Student: The target is the head-tail adaptor protein from Paracoccus, with this sequence: MFTSNNLMRSATFFQPIKGRDADGKRIIEEVERFTVPAGLKPLRGGESVMQARLTARSPAIVTVMADSRTRTVTSEWVLLISGRRYEAKEDPRESEDFSLLELLVEAVG
The starting binder is this one: SDEEKEKEAREMLEGALDNLKSKEEIPKENYEKIKKGGKNALKYVEESQEGFADSPGFKKLKKEFEKKLDKLLEKFKKIIDAQ

A model of the two together, with the target as the first chain:
Amino acid sequence: MFTSNNLMRSATFFQPIKGRDADGKRIIEEVERFTVPAGLKPLRGGESVMQARLTARSPAIVTVMADSRTRTVTSEWVLLISGRRYEAKEDPRESEDFSLLELLVEAVG
Amino acid sequence: SDEEKEKEAREMLEGALDNLKSKEEIPKENYEKIKKGGKNALKYVEESQEGFADSPGFKKLKKEFEKKLDKLLEKFKKIIDAQ
């Protein structure tokens, strides 16, 4: 499932929280919650490099340890990994042995 | 720093144990999964802490984790045997 060859990176997780700015306009604040080691495995679609520049979408699987912190993650949470922003597209899926969570994410930009 | 790495490793291992404890409601089916999951969580922490994994600090954390995991598994085994 997870190997040392697939890189271990620091992933910082942000929870989107609804709030208001100084003018009372509804906004979504991204509140930093925790940073954990993560595996990042890009999902590649063959020869779509040129089309990726038009949409800037890069799906990937992020793997983290399942614990009381990471279990709070849901869809639409934001991750920062190696300076790149990802958004969780689905709620995390726990591995069969309960050790890991797998998240489908997409990078925008 | 080694202090930051030790704190992070301790938090990861303690969190993993809490998650595994939450699985006790189905102990018969979950026993082997929890045993495997505990070993995999330890391996994950070892791999996430390159260089620190060989330190005396991590060796102590590993022993503490292994003892707590064994106690958890003994608890589950007793529950299973009582069913």

Tutor: Every structure and every outcome we discuss is computed by a structure prediction model; no assay has measured any of them.

Student: The first step is A41M, in the binder's second helix. Ala41 only grazes the target's Met65 and Ser99. Does the binder bind the target better with A41M?

Tutor: No, about the same, by prediction, so the starting design remains the incumbent. Met41 does pack against Met65 and Ser99, but the binder's Tyr44 loses its contact with the target's Phe2. The gain and the loss may roughly cancel.

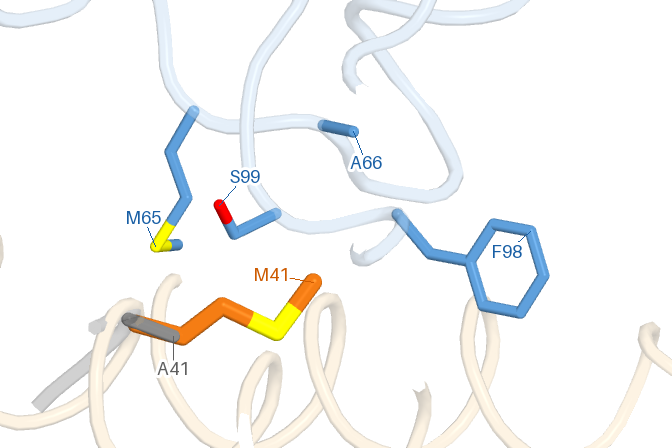
A41M, with the old side chain in gray, the new one in orange and the target's Met65, Ala66, Phe98 and Ser99 in blue. Each close-up shows one of several predicted models, with close polar atoms joined by dashes; the text goes by what most predictions agree on, which may be fewer bonds.

Student: Next is E47K, further along the same helix. Glu47 sits at the edge of the target's Phe2 and Met8, hardly in contact. May I ask whether this variant binds less or more avidly than the incumbent?

Tutor: More avidly, the model predicts, so E47K is carried forward and becomes the incumbent. Lys47 now packs on Met8, probably because its longer chain can lie along that residue. The gain comes despite two losses elsewhere: the salt bridge from the binder's Glu11 to the target's Arg69, and Tyr44's contact with Phe2.

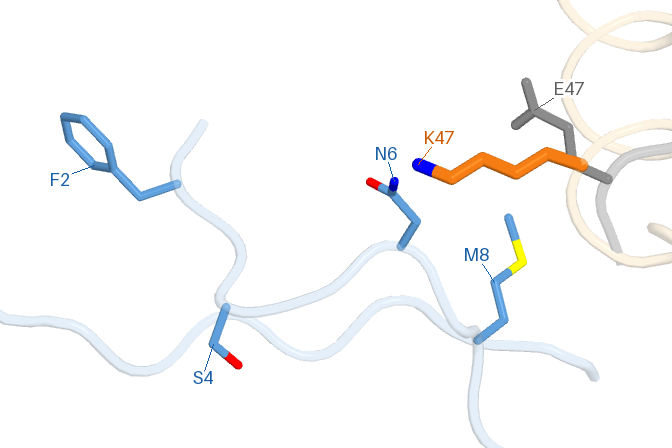
E47K, shown with the target's Phe2, Ser4, Asn6 and Met8.

Student: Now S22A, in the first helix. Ser22 hydrogen-bonds to the target's Arg71. Suppose S22A were introduced into the binder. What would happen to its binding?

Tutor: Probably little change at all, in the model's view, and the incumbent stays. Ala22 cannot make that hydrogen bond and only just reaches Arg71. The inference is that this bond contributes little to the predicted binding.

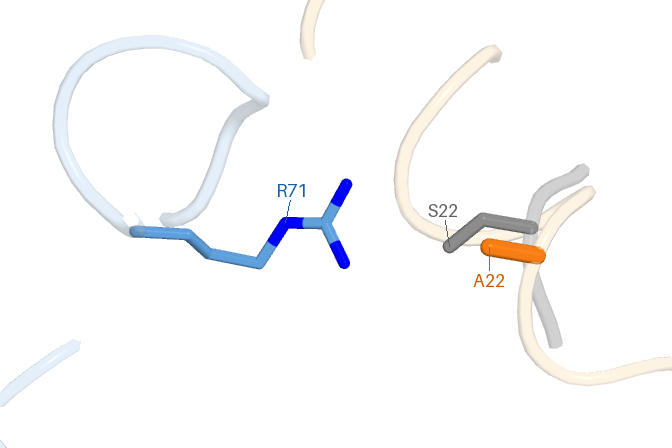
S22A, shown with the target's Arg71.

Student: The next mutation is M12D, also in helix 1. Met12 packs on the target's Pro37 and Met65. Does the binder bind better with M12D?

Tutor: No, about the same, as predicted, and the incumbent is kept. Asp12 still touches Pro37, gives up Met65 and forms a salt bridge with the target's Arg69. That pairing of opposite charges may make up for the lost greasy contact. Tyr44 also trades some of its contacts nearby.

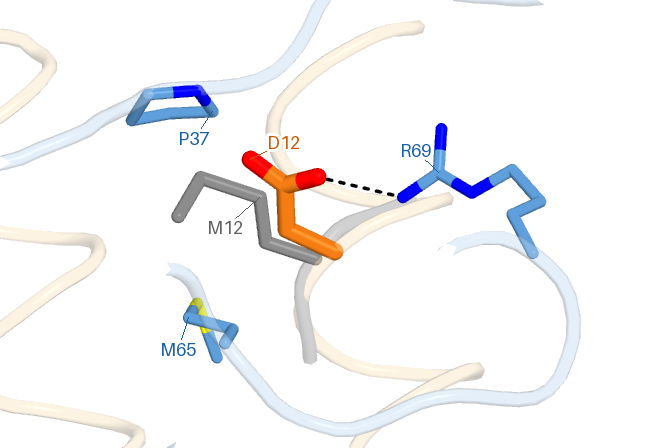
M12D, shown with the target's Pro37, Met65 and Arg69.

Student: Then E8Y, near the start of helix 1, where Glu8 packs on the target's Pro37. Would this variant bind less or more avidly than the incumbent?

Tutor: Far less avidly, according to the prediction, so the incumbent is unchanged. Yet Tyr8 keeps Pro37 and adds a hydrogen bond to the target's Ser10. Further along, the binder's Ser48 loses Pro37, and Ala41 replaces Val45 in packing on Met65. These modest shifts don't account for so large a drop.

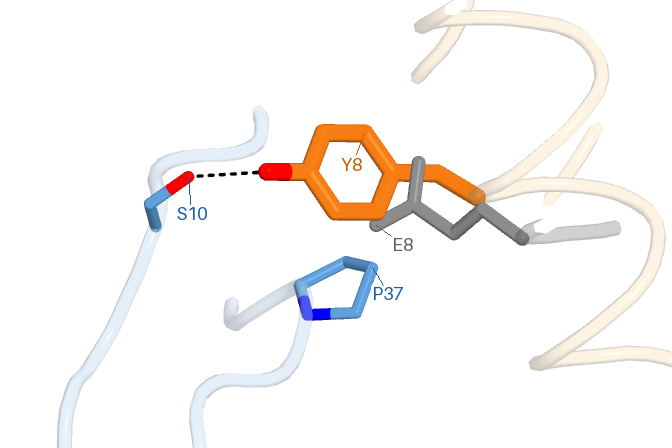
E8Y, shown with the target's Ser10 and Pro37.

Student: Step six is G37N, in helix 2. Gly37 lies right beside the target's Asp97 and Ser99, with only slight contact. Suppose G37N were introduced. What would happen to binding?

Tutor: It would probably weaken, and by a wide margin, so the incumbent holds. Asn37 packs on Asp97, but the binder's Lys36 loses that same residue, Glu8 loses Pro37 and Tyr44 loses Met8. Glycine has no side chain, so a likely reason is that there is little room here for one.

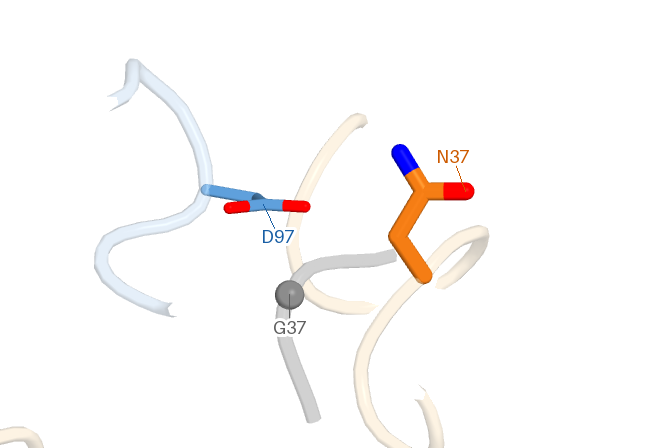
G37N, with the old binder laid onto the new pose and the target's Asp97 shown.

Student: Now N19F, in helix 1. Asn19 packs on the target's Ala66 and Asp67, and hydrogen-bonds to Arg71, Glu94 and the backbone of Phe98. Does the binder bind better with N19F?

Tutor: No, much worse, the model predicts; the incumbent stays. Phe19 touches all five of those residues, but only by packing. An aromatic ring can't replace asparagine's hydrogen bonds to charged Arg71 and Glu94, which is the probable cost.

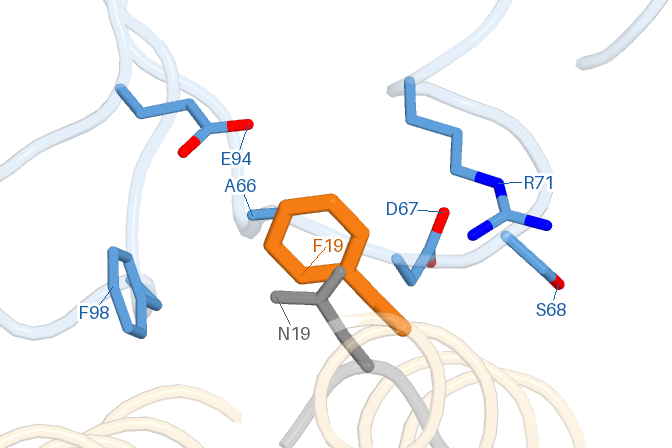
N19F, shown with the target's Ala66, Asp67, Ser68, Arg71, Glu94 and Phe98.

Student: Its neighbor is next: L20R. Leu20 packs on the target's Phe98. Is the variant predicted to bind less or more avidly than the incumbent?

Tutor: Far less avidly, so nothing is carried forward. Arg20 hydrogen-bonds to the backbone of Asp97 but no longer packs on Phe98. Swapping a greasy side chain for a charged one beside an aromatic ring is the likely problem.

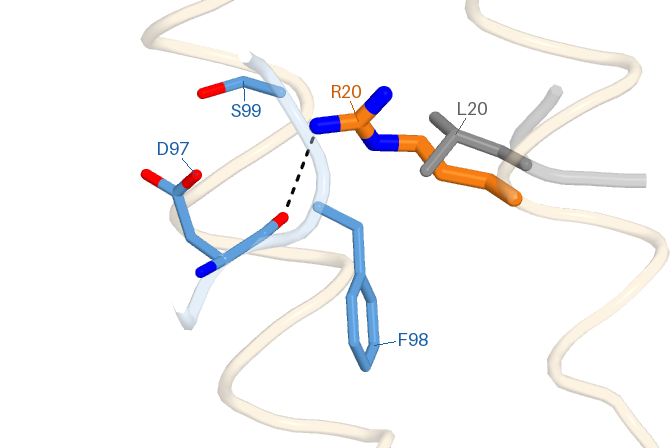
L20R, shown with the target's Asp97, Phe98 and Ser99.

Student: Back to position 8 with E8L. Glu8 still packs on Pro37 in the incumbent. Suppose E8L were introduced. What would happen?

Tutor: Binding would probably weaken, though less drastically than with E8Y, and the incumbent remains. Leu8 packs on Pro37 just as Glu8 does, so the contacts offer no explanation.

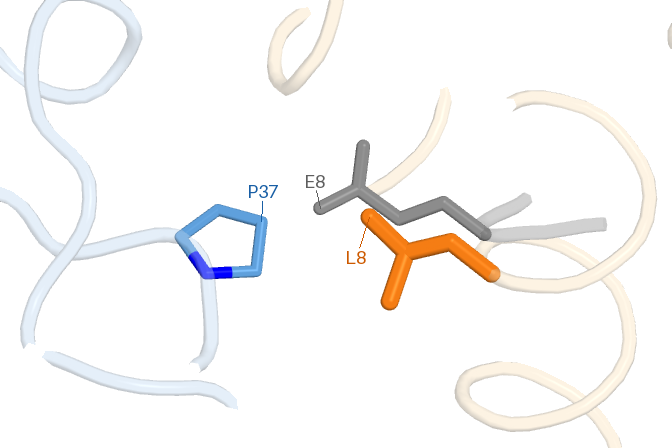
E8L, shown with the target's Pro37.

Student: Step ten is I34V, in helix 2, where Ile34 packs on the target's Phe98. Does the binder bind better with it?

Tutor: Yes, better, by prediction. I34V joins E47K in the new incumbent. Val34, slightly smaller, still packs on Phe98, while Tyr44 loses Met8 and a hydrogen bond to the backbone of Thr63. Nothing in those contacts explains the gain.

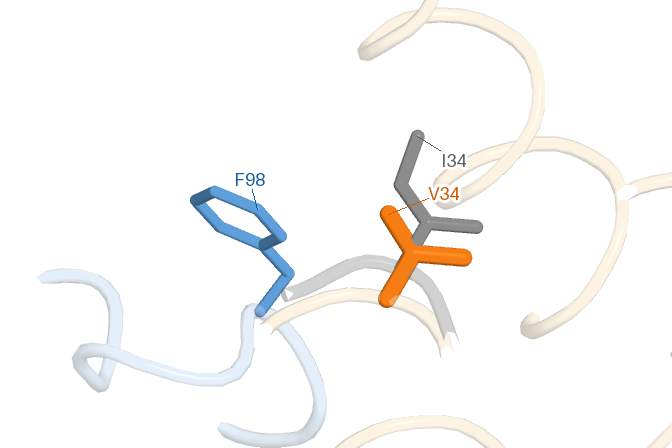
I34V, shown with the target's Phe98.

Student: Next to it comes K33D. Lys33 also packs on Phe98. Would K33D bind less or more avidly than the incumbent?

Tutor: Less avidly, the model expects, so the incumbent stands. Asp33 touches Phe98 along with Glu96 and Asp97. That sets a negative charge against two others, and the repulsion probably outweighs the contacts Tyr44 regains, which include hydrogen bonds to the backbone of Pro37 and Thr63.

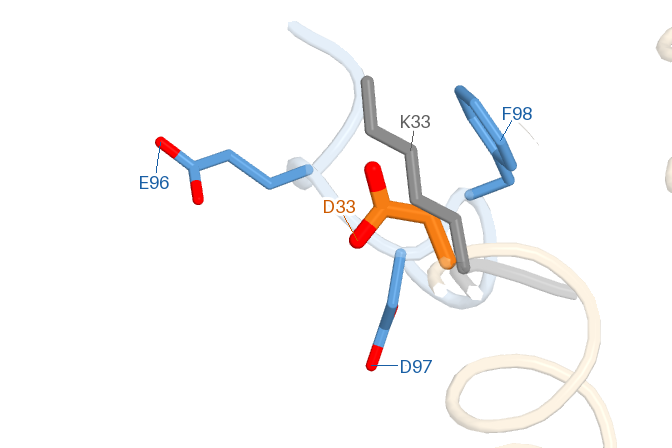
K33D, shown with the target's Glu96, Asp97 and Phe98.

Student: Now M12V. Met12 packs on Pro37 and Met65, as before. Suppose this mutation were made. What would happen to binding?

Tutor: It would probably weaken a great deal, and the incumbent is kept. Val12 holds Met65 but loses Pro37, plausibly because it is shorter. Nearby, Glu8 loses Pro37, Asn19 loses Ala66 and Ser22 loses its bond to Arg71. Asp12, by contrast, kept Pro37 and gained a charge partner.

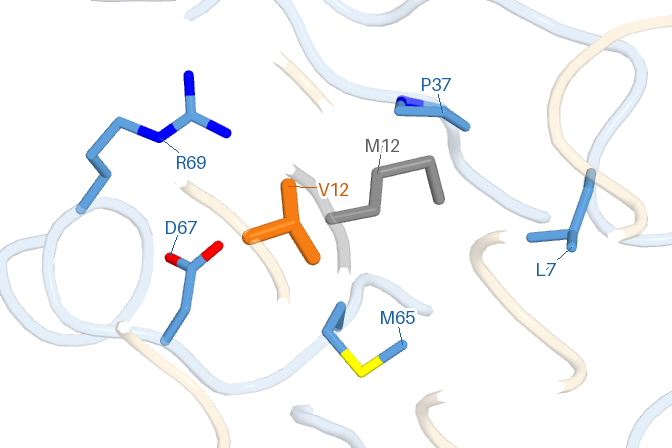
M12V, shown with the target's Leu7, Pro37, Met65, Asp67 and Arg69.

Student: Step thirteen is S48A, late in helix 2. Ser48 makes only marginal contact with the target's Leu7 and Met8. Does the binder bind better with S48A?

Tutor: No, about the same in the prediction, so Ser48 stays in the incumbent. Ala48 packs on Pro37 instead, apparently a minor contact.

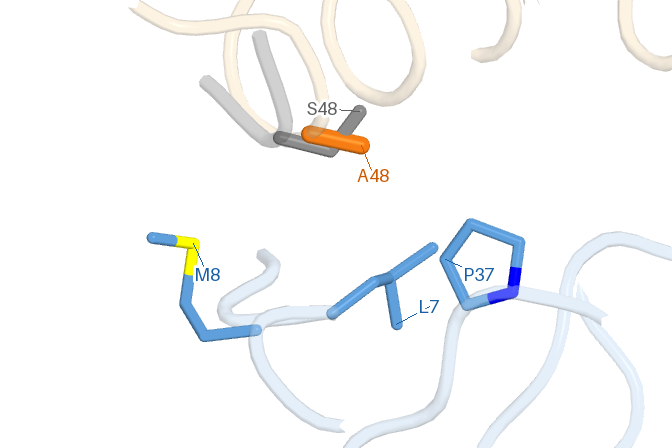
S48A, shown with the target's Leu7, Met8 and Pro37.

Student: Then K36E. Lys36 packs on the target's Asp97. Is this variant less or more avid than the incumbent?

Tutor: Equally avid, as modelled, and the incumbent is unchanged. Glu36 hardly meets Asp97. Having drawn away, it may escape most of the repulsion between like charges.

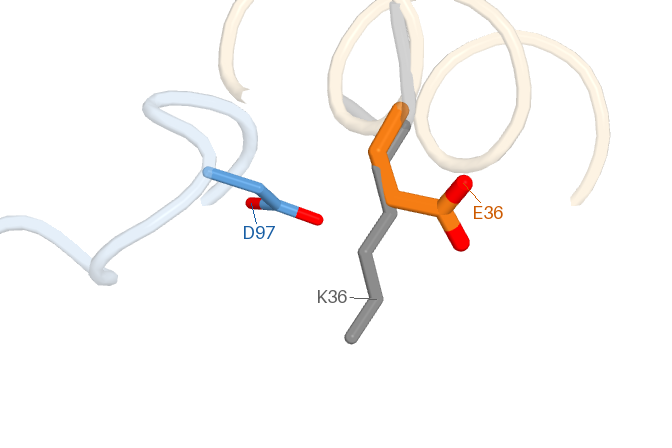
K36E, shown with the target's Asp97.

Student: Position 41 returns with A41L. Ala41 is again just at the edge of Met65 and Ser99. Suppose A41L were introduced. What would happen?

Tutor: Binding would probably weaken severely, so the incumbent remains. Leu41 packs on Phe2 and Met65, while Glu8 loses Pro37 and Ser22 loses Arg71. Lys33 gives up Phe98 for a salt bridge with Glu96. The side chain may force the helix to shift, but size alone can't be the reason, since Met41 was tolerated in an earlier incumbent.

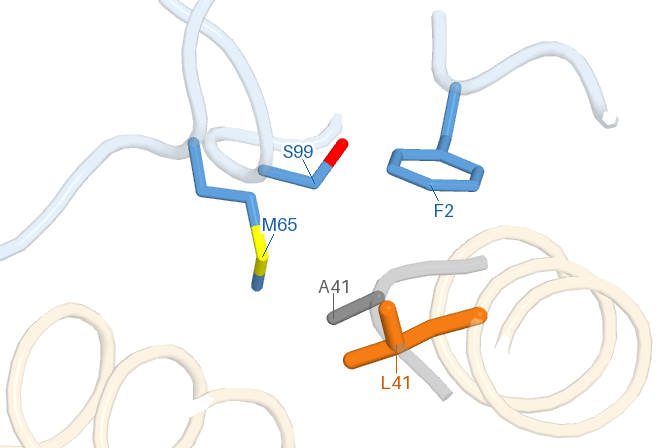
A41L, shown with the target's Phe2, Met65 and Ser99.

Student: Step sixteen is Y44F, in the middle of helix 2. In the incumbent, Tyr44 packs on the target's Ser99 and Leu100. Does the binder bind better with Y44F?

Tutor: Yes, better, the model predicts, and Y44F is carried forward with E47K and I34V. Phe44 packs on Met8, Pro37, Thr63, Val64, Met65 and Leu100. Tyrosine's hydroxyl had no hydrogen bond to the target in the incumbent, so a wholly nonpolar ring probably suits this mostly greasy pocket better.

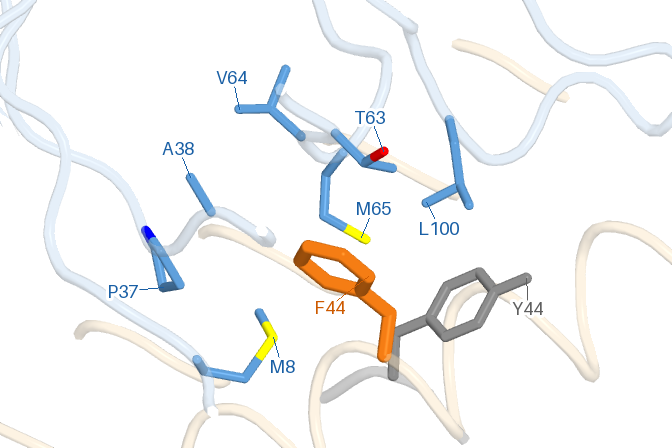
Y44F, shown with the target's Met8, Pro37, Ala38, Thr63, Val64, Met65 and Leu100.

Student: Now G37S, at the glycine beside Asp97 and Ser99. Would it bind less or more avidly than the incumbent?

Tutor: Far less avidly, by prediction, and the incumbent stays. Ser37 hydrogen-bonds to the backbone of both Asp97 and Ser99, yet that doesn't rescue it. As with Asn37, lack of room for a side chain is the likeliest reason.

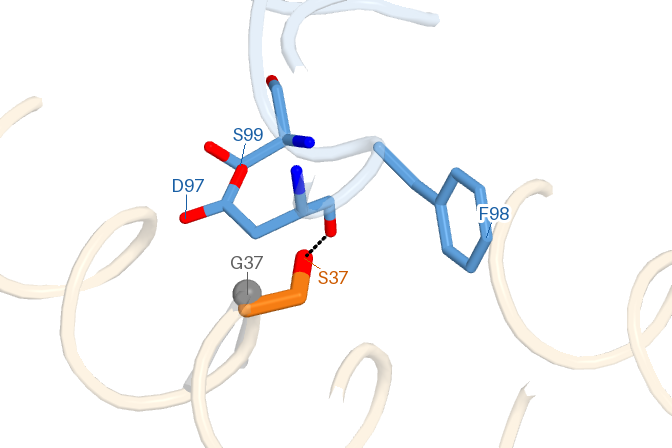
G37S, shown with the target's Asp97, Phe98 and Ser99.

Student: S48A comes up again, now with Phe44 in place and Ser48 packing on Pro37. Suppose it were introduced here. What would happen?

Tutor: Probably little change at all, the model says, so the incumbent keeps Ser48. Ala48 packs on Pro37 too, which fits the even result.

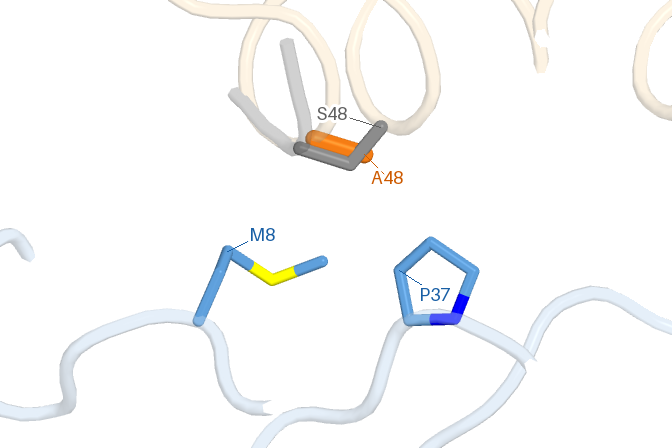
S48A in the Phe44 background, shown with the target's Met8 and Pro37.

Student: That was the last step. Which design is the overall best?

Tutor: The incumbent carrying E47K, I34V and Y44F, which is predicted to bind far better than the start: SDEEKEKEAREMLEGALDNLKSKEEIPKENYEKVKKGGKNALKFVEKSQEGFADSPGFKKLKKEFEKKLDKLLEKFKKIIDAQ

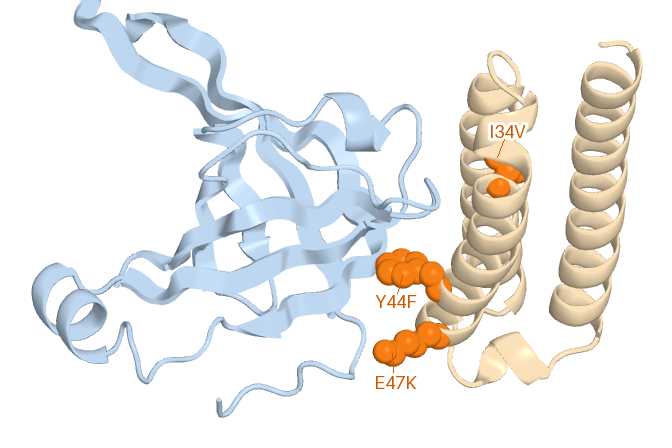
The whole final complex, with the target in pale blue, the binder in pale orange and the side chains that differ from the start as orange spheres.

Student: So what does this target want from a binder?

Tutor: The predictions favor two helices closing around Phe98, with a greasy patch beside it. Leu20 and Val34 should stay nonpolar against Phe98. Position 44 favors a nonpolar aromatic ring among Met8, Pro37, Val64, Met65 and Leu100. Position 19 needs a polar side chain that can hydrogen-bond to Arg71 and Glu94.

Around Glu94, Glu96 and Asp97, positive charge looks safest. Lys23 pairs with Glu94, though it was never varied, and Asp at 33 is predicted to hurt. Lys36 matters less, since Glu is tolerated there. At 47, Lys is favored over Glu.

Keep position 37 as glycine, as both side chains tried there cost a lot. Position 12 accepts Met or Asp but not the shorter Val. Keep Glu8, though the contacts don't say why. Ala41 is best left alone: Met gains nothing and Leu does badly. Positions 22 and 48 tolerate alanine, so they offer freedom more than binding strength, as far as the predictions can tell.